The target was a putative bacterial nucleotidyltransferase, possibly a single domain of a larger protein. Its site combined helical residues, including A17, I18, Q54 and A58, with loop residues, including H19 and the stretch from E47 to P51.

Target sequence: MLSKKLQGEIVNRIVDAIHPLKIILFGSYAYGNPAPDSDIDLVVVTETALPKRQTSVALWNLLGSIPLPKDIIVASREEFDFYSQEAGSVMRTANEKGVVIYAR

Starting nanobody: QVQLQESGGGLVQAGGSLRLSCAASGSTSSIVIMGWYRQAPGKEREFVAAITSSGLILYADSVKGRFTISRDNAKNTVYLQMNSLKPEDTAVYYCAVETRSYRSGLYWGQGTQVTVSS

This is the structural model for those sequences.
């Protein structure tokens, strides 16, 4: 689990930057045993499609003062809804096992 | 609660420039993202550029270095300066605005045609 303070900092920065619909924490910080080098795994769901690579990099840079590795997946509402039903997808795992740390 | 007025489209020769404008009115203090999308005939609508209230700027790879998005906060207007235009930039360009709303606050303009002749 991330500390509540660190989680709040992550949420505030992402929300202030792009005002997403939802942020989901998944992976070892959500339901596993994180190692010191484990990534903070996030799905950031947006209302409209944004360029995934560029947006992920921008959010990664925005969180750069946080000294943990990060893996940030950006998806539109439509993409998230579609892929969360696909067996074996990261979106389905995040939807089923992840922790919603922000929603509007 | 947000109305969008687009302008600036038209016909231009390849290599030329156009400047699109999108003025927002109504509940503009809640705007968090302003941006541009485009749709060419027979293609899906695609992202072009966006600017957030925090000042984050995003571009599609196909326009980076040629297009510049900017915002005039006093006028609640977003601009798209399009330089070095190519025939493949031909499309209807749509202004889009997201607001910080309890409900979905996504608003679209009516679109403005940009045609780049070879």
């Amino acid at each position: 689990m991330l500390s509540k303070k660190l989680q709040g900092e992550i949420v505030n920065r992402i929300v202030d930057a792009i005002h997403p619909l939802k942020i989901i924490l998944f992976g070892s910080y959500a339901y596993g045993n994180p190692a010191p080098d484990s990534d903070i795994d996030l799905v950031v769901v947006t209302e409209t499609a944004l360029p995934k690579r560029q947006t992920s990099v921008a959010l990664w840079n925005l969180l750069g003062s946080i000294p943990l590795p990060k893996d940030i997946i950006v998806a539109s509402r439509e993409e998230f809804d579609f892929y969360s039903q696909e067996a074996g997808s990261v979106m389905r795992t995040a939807n089923e096992k992840g922790v919603v740390i922000y929603a509007r | 609660q947000v109305q969008l007025q687009e302008s600036g489209g038209g016909l231009v020769q390849a290599g030329g420039s156009l400047r699109l404008s999108c003025a927002a009115s109504g509940s503009t203090s809640s705007i968090v993202i302003m941006g541009w999308y485009r749709q060419a005939p027979g293609k899906e609508r695609e992202f072009v550029a966006a600017i957030t209230s925090s000042g984050l700027i995003l571009y599609a790879d196909s326009v980076k270095g040629r297009f510049t998005i900017s915002r005039d906060n006093a006028k609640n207007t977003v601009y798209l300066q399009m330089n070095s235009l190519k025939p493949e930039d031909t499309a209807v360009y749509y202004c889009a605005v997201e607001t910080r709303s309890y409900r979905s606050g996504l608003y679209w303009g009516q679109g403005t045609q940009v045609t780049v002749s070879s």

Numbering is sequential along each chain, rather than by an antibody scheme. The nanobody met the site with all three CDR loops and with framework residues Y37 and F47. All structures and binding outcomes here were computed, and none was checked by experiment.

Trial 1 combined R100F and L106M in CDR3. The binder's R100 had rested against target H19, and its L106 against target E47 and T48. Here is what the pair did to the binder: it lowered predicted affinity. The variant had no reliable pose, and neither edit could be singled out as the cause.

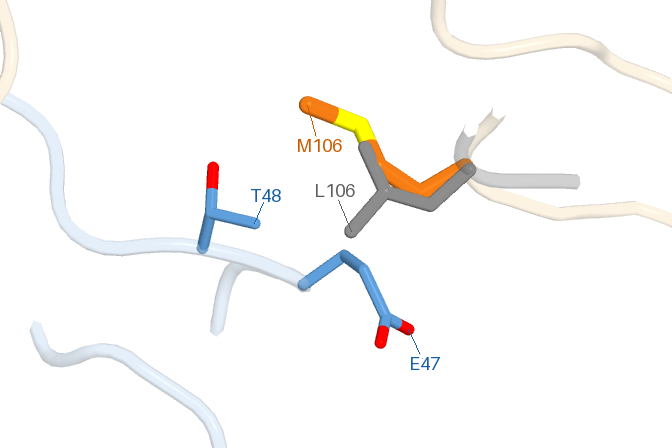
L106M beside target E47 and T48, with the old side chain gray, the new one orange and target residues blue. Here and below, any dashes link polar atoms that lie close in one sampled model; the text counts only contacts that most of the models share.

Trial 2 made S104K, replacing a CDR3 serine that hydrogen-bonded to target E47. The edit appeared inconsequential for predicted binding and was not kept. The lysine found no lasting partner despite the nearby acid, while binder S53 gained a hydrogen bond to target H19. The serine's bond was probably dispensable, or its loss was offset.

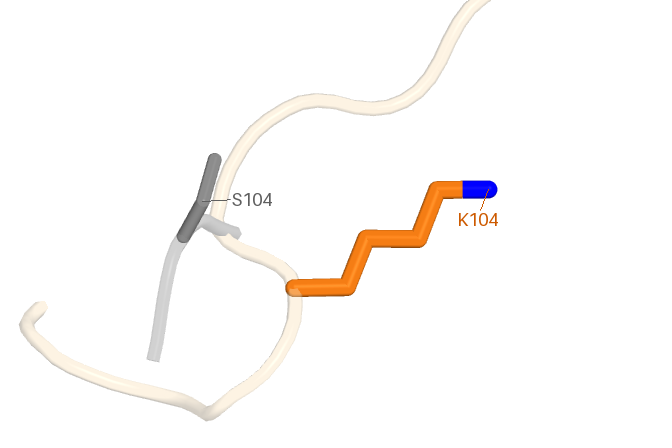
S104K, with the old binder laid onto the new pose and no target residue close enough to draw.

Trial 3 made L58R in CDR2, where the leucine lay against target P51 and Q54. The variant's predicted affinity sank below that of the starting design, and its placement was uncertain. A long, charged side chain may have been a poor match for a surface that included a nonpolar proline ring.

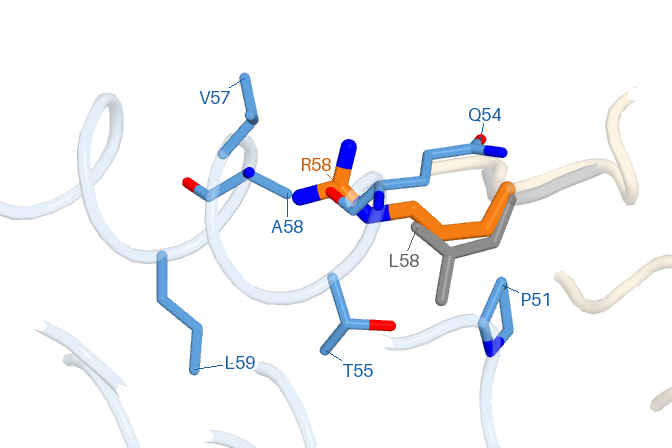
L58R laid onto the earlier pose, near target P51, Q54, T55 and A58.

Trial 4 made L58F, again replacing the leucine on target P51 and Q54. This edit raised predicted affinity, and the variant became the best design so far. The phenylalanine kept those contacts and reached target T55 and A58, although binder F47 lost touch with target L50. The broad ring likely buried more of the helix surface without introducing a charge.

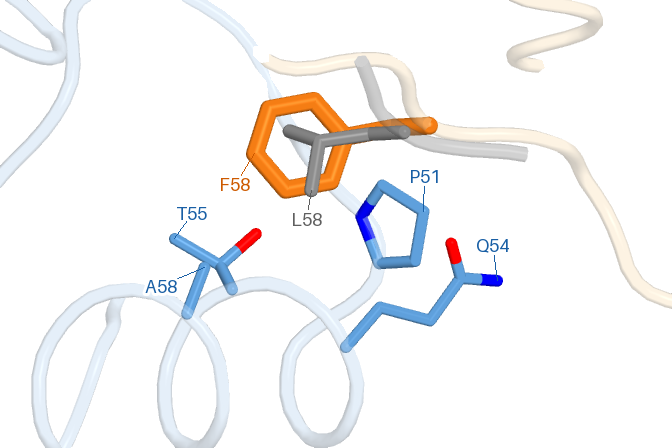
L58F beside target P51, Q54, T55 and A58.

Trial 5 paired I33V in CDR1 with Y102F in CDR3. The old residues only grazed target I18 and R104, respectively. The pair appeared detrimental to predicted binding, and no convincing pose emerged. The edits removed just a methyl group and a hydroxyl, and such faint contacts did not explain the loss.

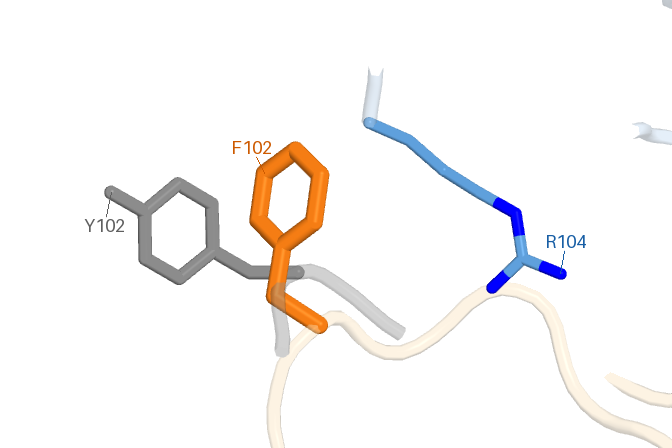
Y102F beside target R104.

Trial 6 made S53P in CDR2, where the serine brushed target H19. Modelled affinity fell below that of the best design so far, with no dependable pose. Proline has neither a hydroxyl nor a backbone NH and restricts the backbone, so it may have disturbed the loop's fit.

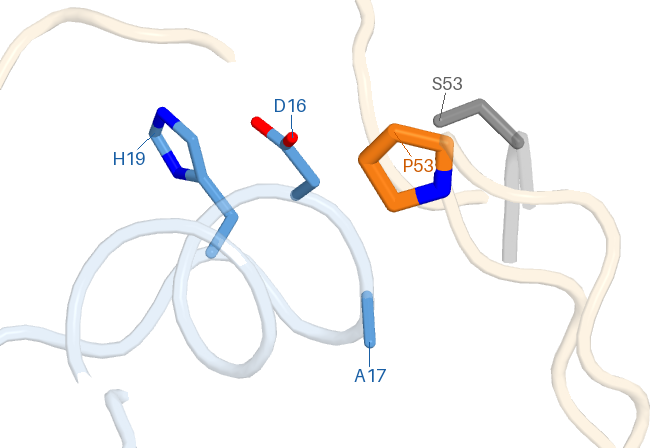
S53P beside target D16, A17 and H19.

Trial 7 combined T28I in CDR1 with R100L in CDR3. The threonine had no stable contact with the target, and the arginine by then barely reached target H19. Together the edits raised predicted affinity, and both were carried forward. Binder I28 stayed off the interface, while L100 packed against target H19 and R104. Removing a positive charge near the target's arginine plausibly helped, although neither edit was tried alone.

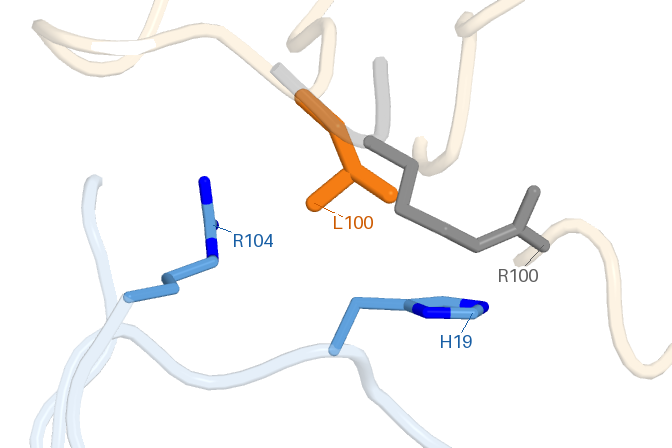
R100L beside target H19 and R104.

Trial 8 combined S53R and E98S. Binder S53 now hydrogen-bonded to target H19. E98, in CDR3, formed a salt bridge with target R104 while pressing against the like-charged target E47. The pair appeared strongly detrimental to predicted binding and left no credible pose. Losing either the hydrogen bond or the salt bridge could have been responsible.

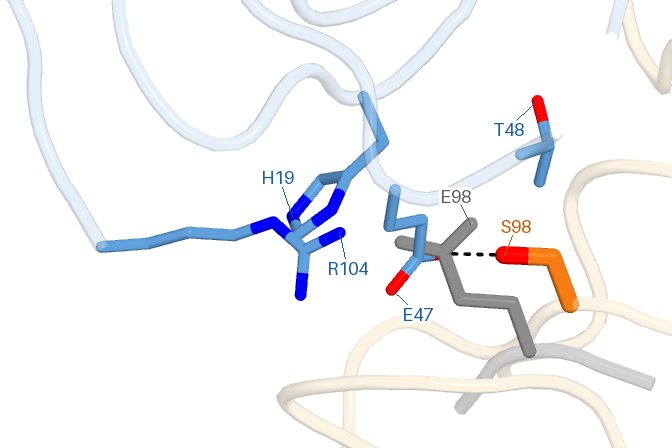
E98S beside target H19, E47, T48 and R104.

Trial 9 made E98R alone, reversing the charge of the glutamate that sat near target E47 and R104. Predicted affinity sank far below that of the best design so far, and the complex could not be modelled with confidence. Arginine might have paired with target E47, but the result suggested that complementing target R104 mattered more, or that the longer side chain lacked room.

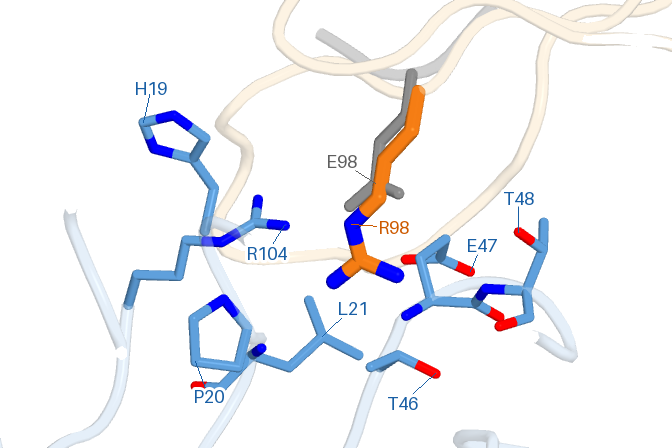
E98R laid onto the earlier pose, near target H19, E47, T48 and R104.

Trial 10 combined A50L in CDR2 with L106K in CDR3. The alanine lightly touched target L50, and the leucine covered target E47 and T48. The pair sharply lowered predicted affinity, and the pose became unreliable. Crowding at binder position 50 and a charge in place of nonpolar packing at 106 were both plausible causes.

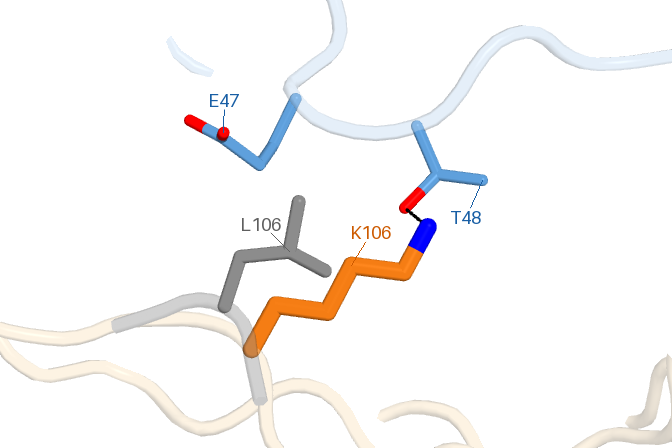
L106K beside target E47 and T48.

Trial 11 paired S53H with F58Q. The serine bonded to target H19, and the phenylalanine now lay across target I18, P51, Q54 and T55. The pair appeared very damaging to predicted binding, with no settled pose. A polar amide likely replaced the ring poorly, though the bulky histidine may have shared the blame.

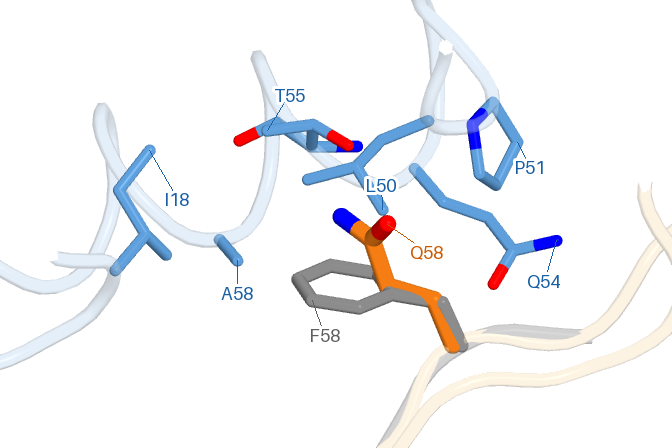
F58Q laid onto the earlier pose, near target I18, L50, P51, Q54, T55 and A58.

Trial 12 combined V32W in CDR1 with E98Q. The valine touched target H19, and the glutamate lay against target E47 and bridged to R104. Expected affinity dropped below that of the best design so far, and the pose shifted. The tryptophan spread over target I18, H19, T48 and L50, while the glutamine bonded to the backbone of target E47 and A49.

However, the salt bridge disappeared, as did hydrogen bonds from binder Y37 to target T48 and from binder T52 and S54 to the target's A17 backbone. The new contacts apparently did not repay those losses.

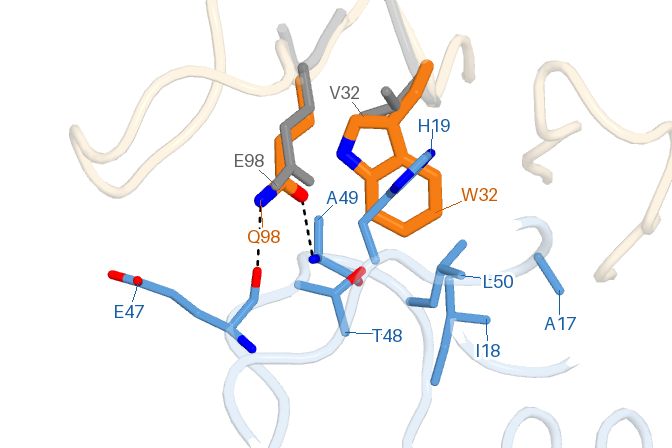
V32W and E98Q near target A17 to H19 and E47 to L50, with the old binder laid onto the new pose.

Trial 13 made F58P, replacing the ring that covered target I18, P51, Q54 and T55. The edit greatly lowered predicted affinity and yielded no trustworthy pose. Proline is nonpolar, but it probably covered too little surface and may have distorted the backbone beside binder Y59, which bonded to target Q54.

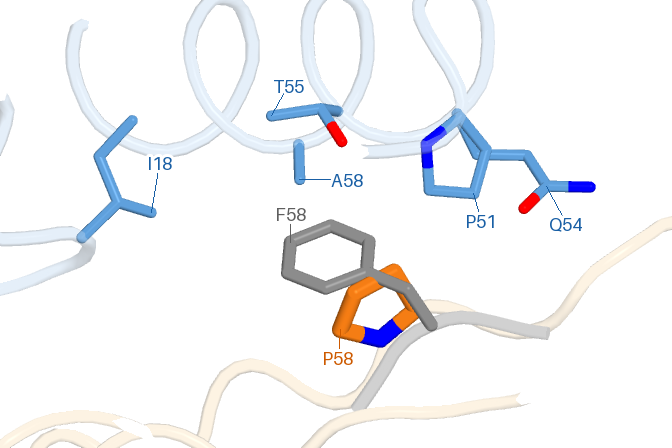
F58P beside target I18, P51, Q54, T55 and A58.

Trial 14 made S54N in CDR2, where the serine touched target A17 and hydrogen-bonded to its backbone. The edit appeared detrimental to predicted binding. Asparagine still touched that alanine but lost the bond, and binder T52 and L56 also lost their contacts with it. The larger side chain likely nudged the whole turn out of position.

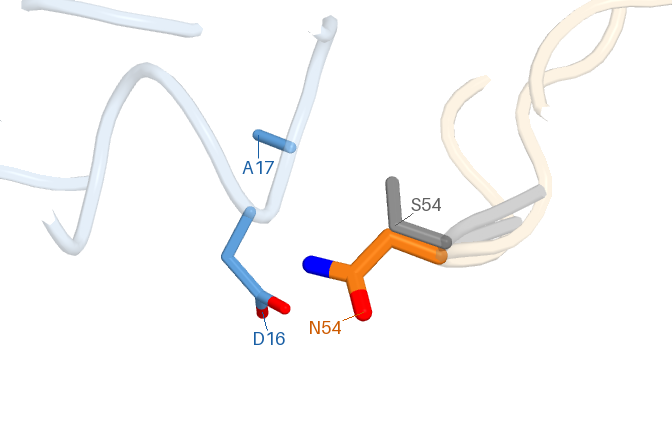
S54N beside target D16 and A17.

Trial 15 made T99I in CDR3, where the threonine only skimmed target R104. Predicted affinity rose far above that of the best design so far, and the edit was kept. The isoleucine itself made no consistent target contact. Instead, binder E98 moved away from the charge of target E47 and bonded to target T48, while binder Y37 gave up its bond there. Binder I33 gained packing on target T48, and F58 on target L50. The benefit was probably indirect, through a reshaped loop that eased the repulsion.

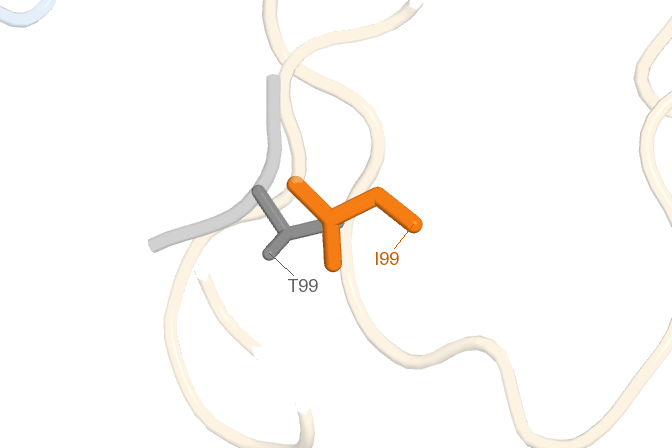
T99I, with no target residue close enough to draw.

Trial 16 made S53T, adding a methyl group to the serine that bonded to target H19. This lowered predicted affinity. Threonine retained a hydroxyl yet held no steady contact with the target. Its branch may have turned that hydroxyl away, consistent with a position that had little room for anything beyond serine.

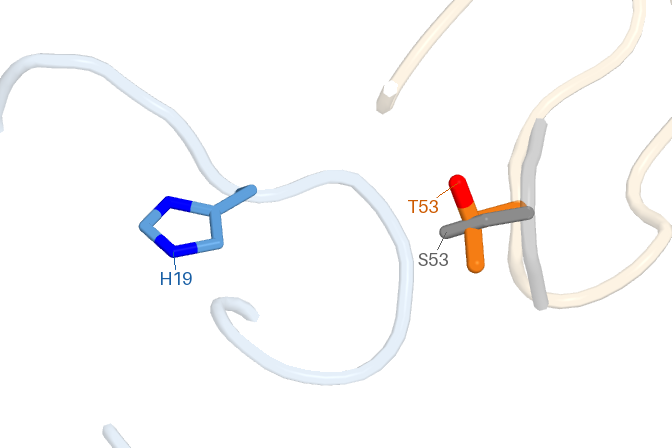
S53T beside target H19.

Trial 17 combined I33L with Y59S in CDR2. The isoleucine packed on target T48, and the tyrosine's backbone bonded to target Q54. The pair appeared unfavorable for predicted binding. The serine preserved the backbone bond, while the leucine moved onto target L50. Binder Y37 regained its bond to target T48, but E98 and L106 lost their contacts there, and E98 again approached the charge of target E47. That returning repulsion may explain the decline, though the edits were not separated.

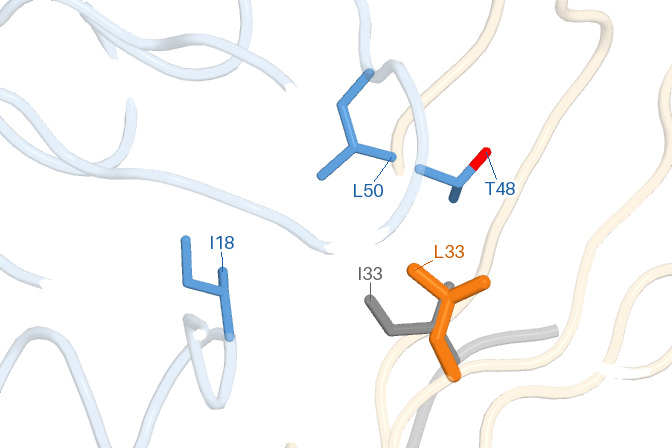
I33L beside target I18, T48 and L50.

The best design overall came from trial 15 and carried T28I, L58F, T99I and R100L. Its modelled interface was confident, and its predicted binding was far better than the starting nanobody's.

Final nanobody: QVQLQESGGGLVQAGGSLRLSCAASGSISSIVIMGWYRQAPGKEREFVAAITSSGLIFYADSVKGRFTISRDNAKNTVYLQMNSLKPEDTAVYYCAVEILSYRSGLYWGQGTQVTVSS

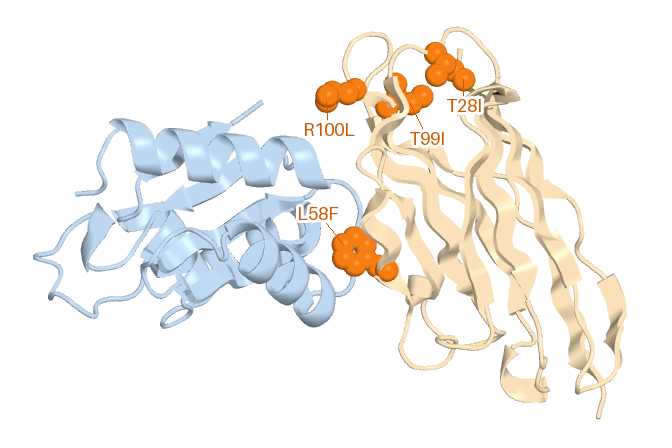
The final complex, with the target pale blue, the binder pale orange and the changed side chains as orange spheres.

Against this target, the predictions favored a broad aromatic ring at binder position 58, covering target L50, P51, Q54, T55 and A58. They favored small hydroxyl side chains at binder 52 to 54, bonding to target H19 and the A17 backbone. Binder 98 did best as a glutamate, bridging to target R104 and bonding to T48 while avoiding the charge of E47, apparently helped by isoleucine at binder 99.

Support for binder V32, I33, L100 and L106, which supplied nonpolar packing, was less direct because it came from paired edits. Hydrogen bonds from binder Y37 to the target's A49 backbone and from the binder's Y59 backbone to target Q54 persisted, as did binder F47's packing on target P51. The predictions argued against charged, polar or proline residues at binder 58, bulkier replacements for the serines at 53 and 54, and giving up the negative charge at 98.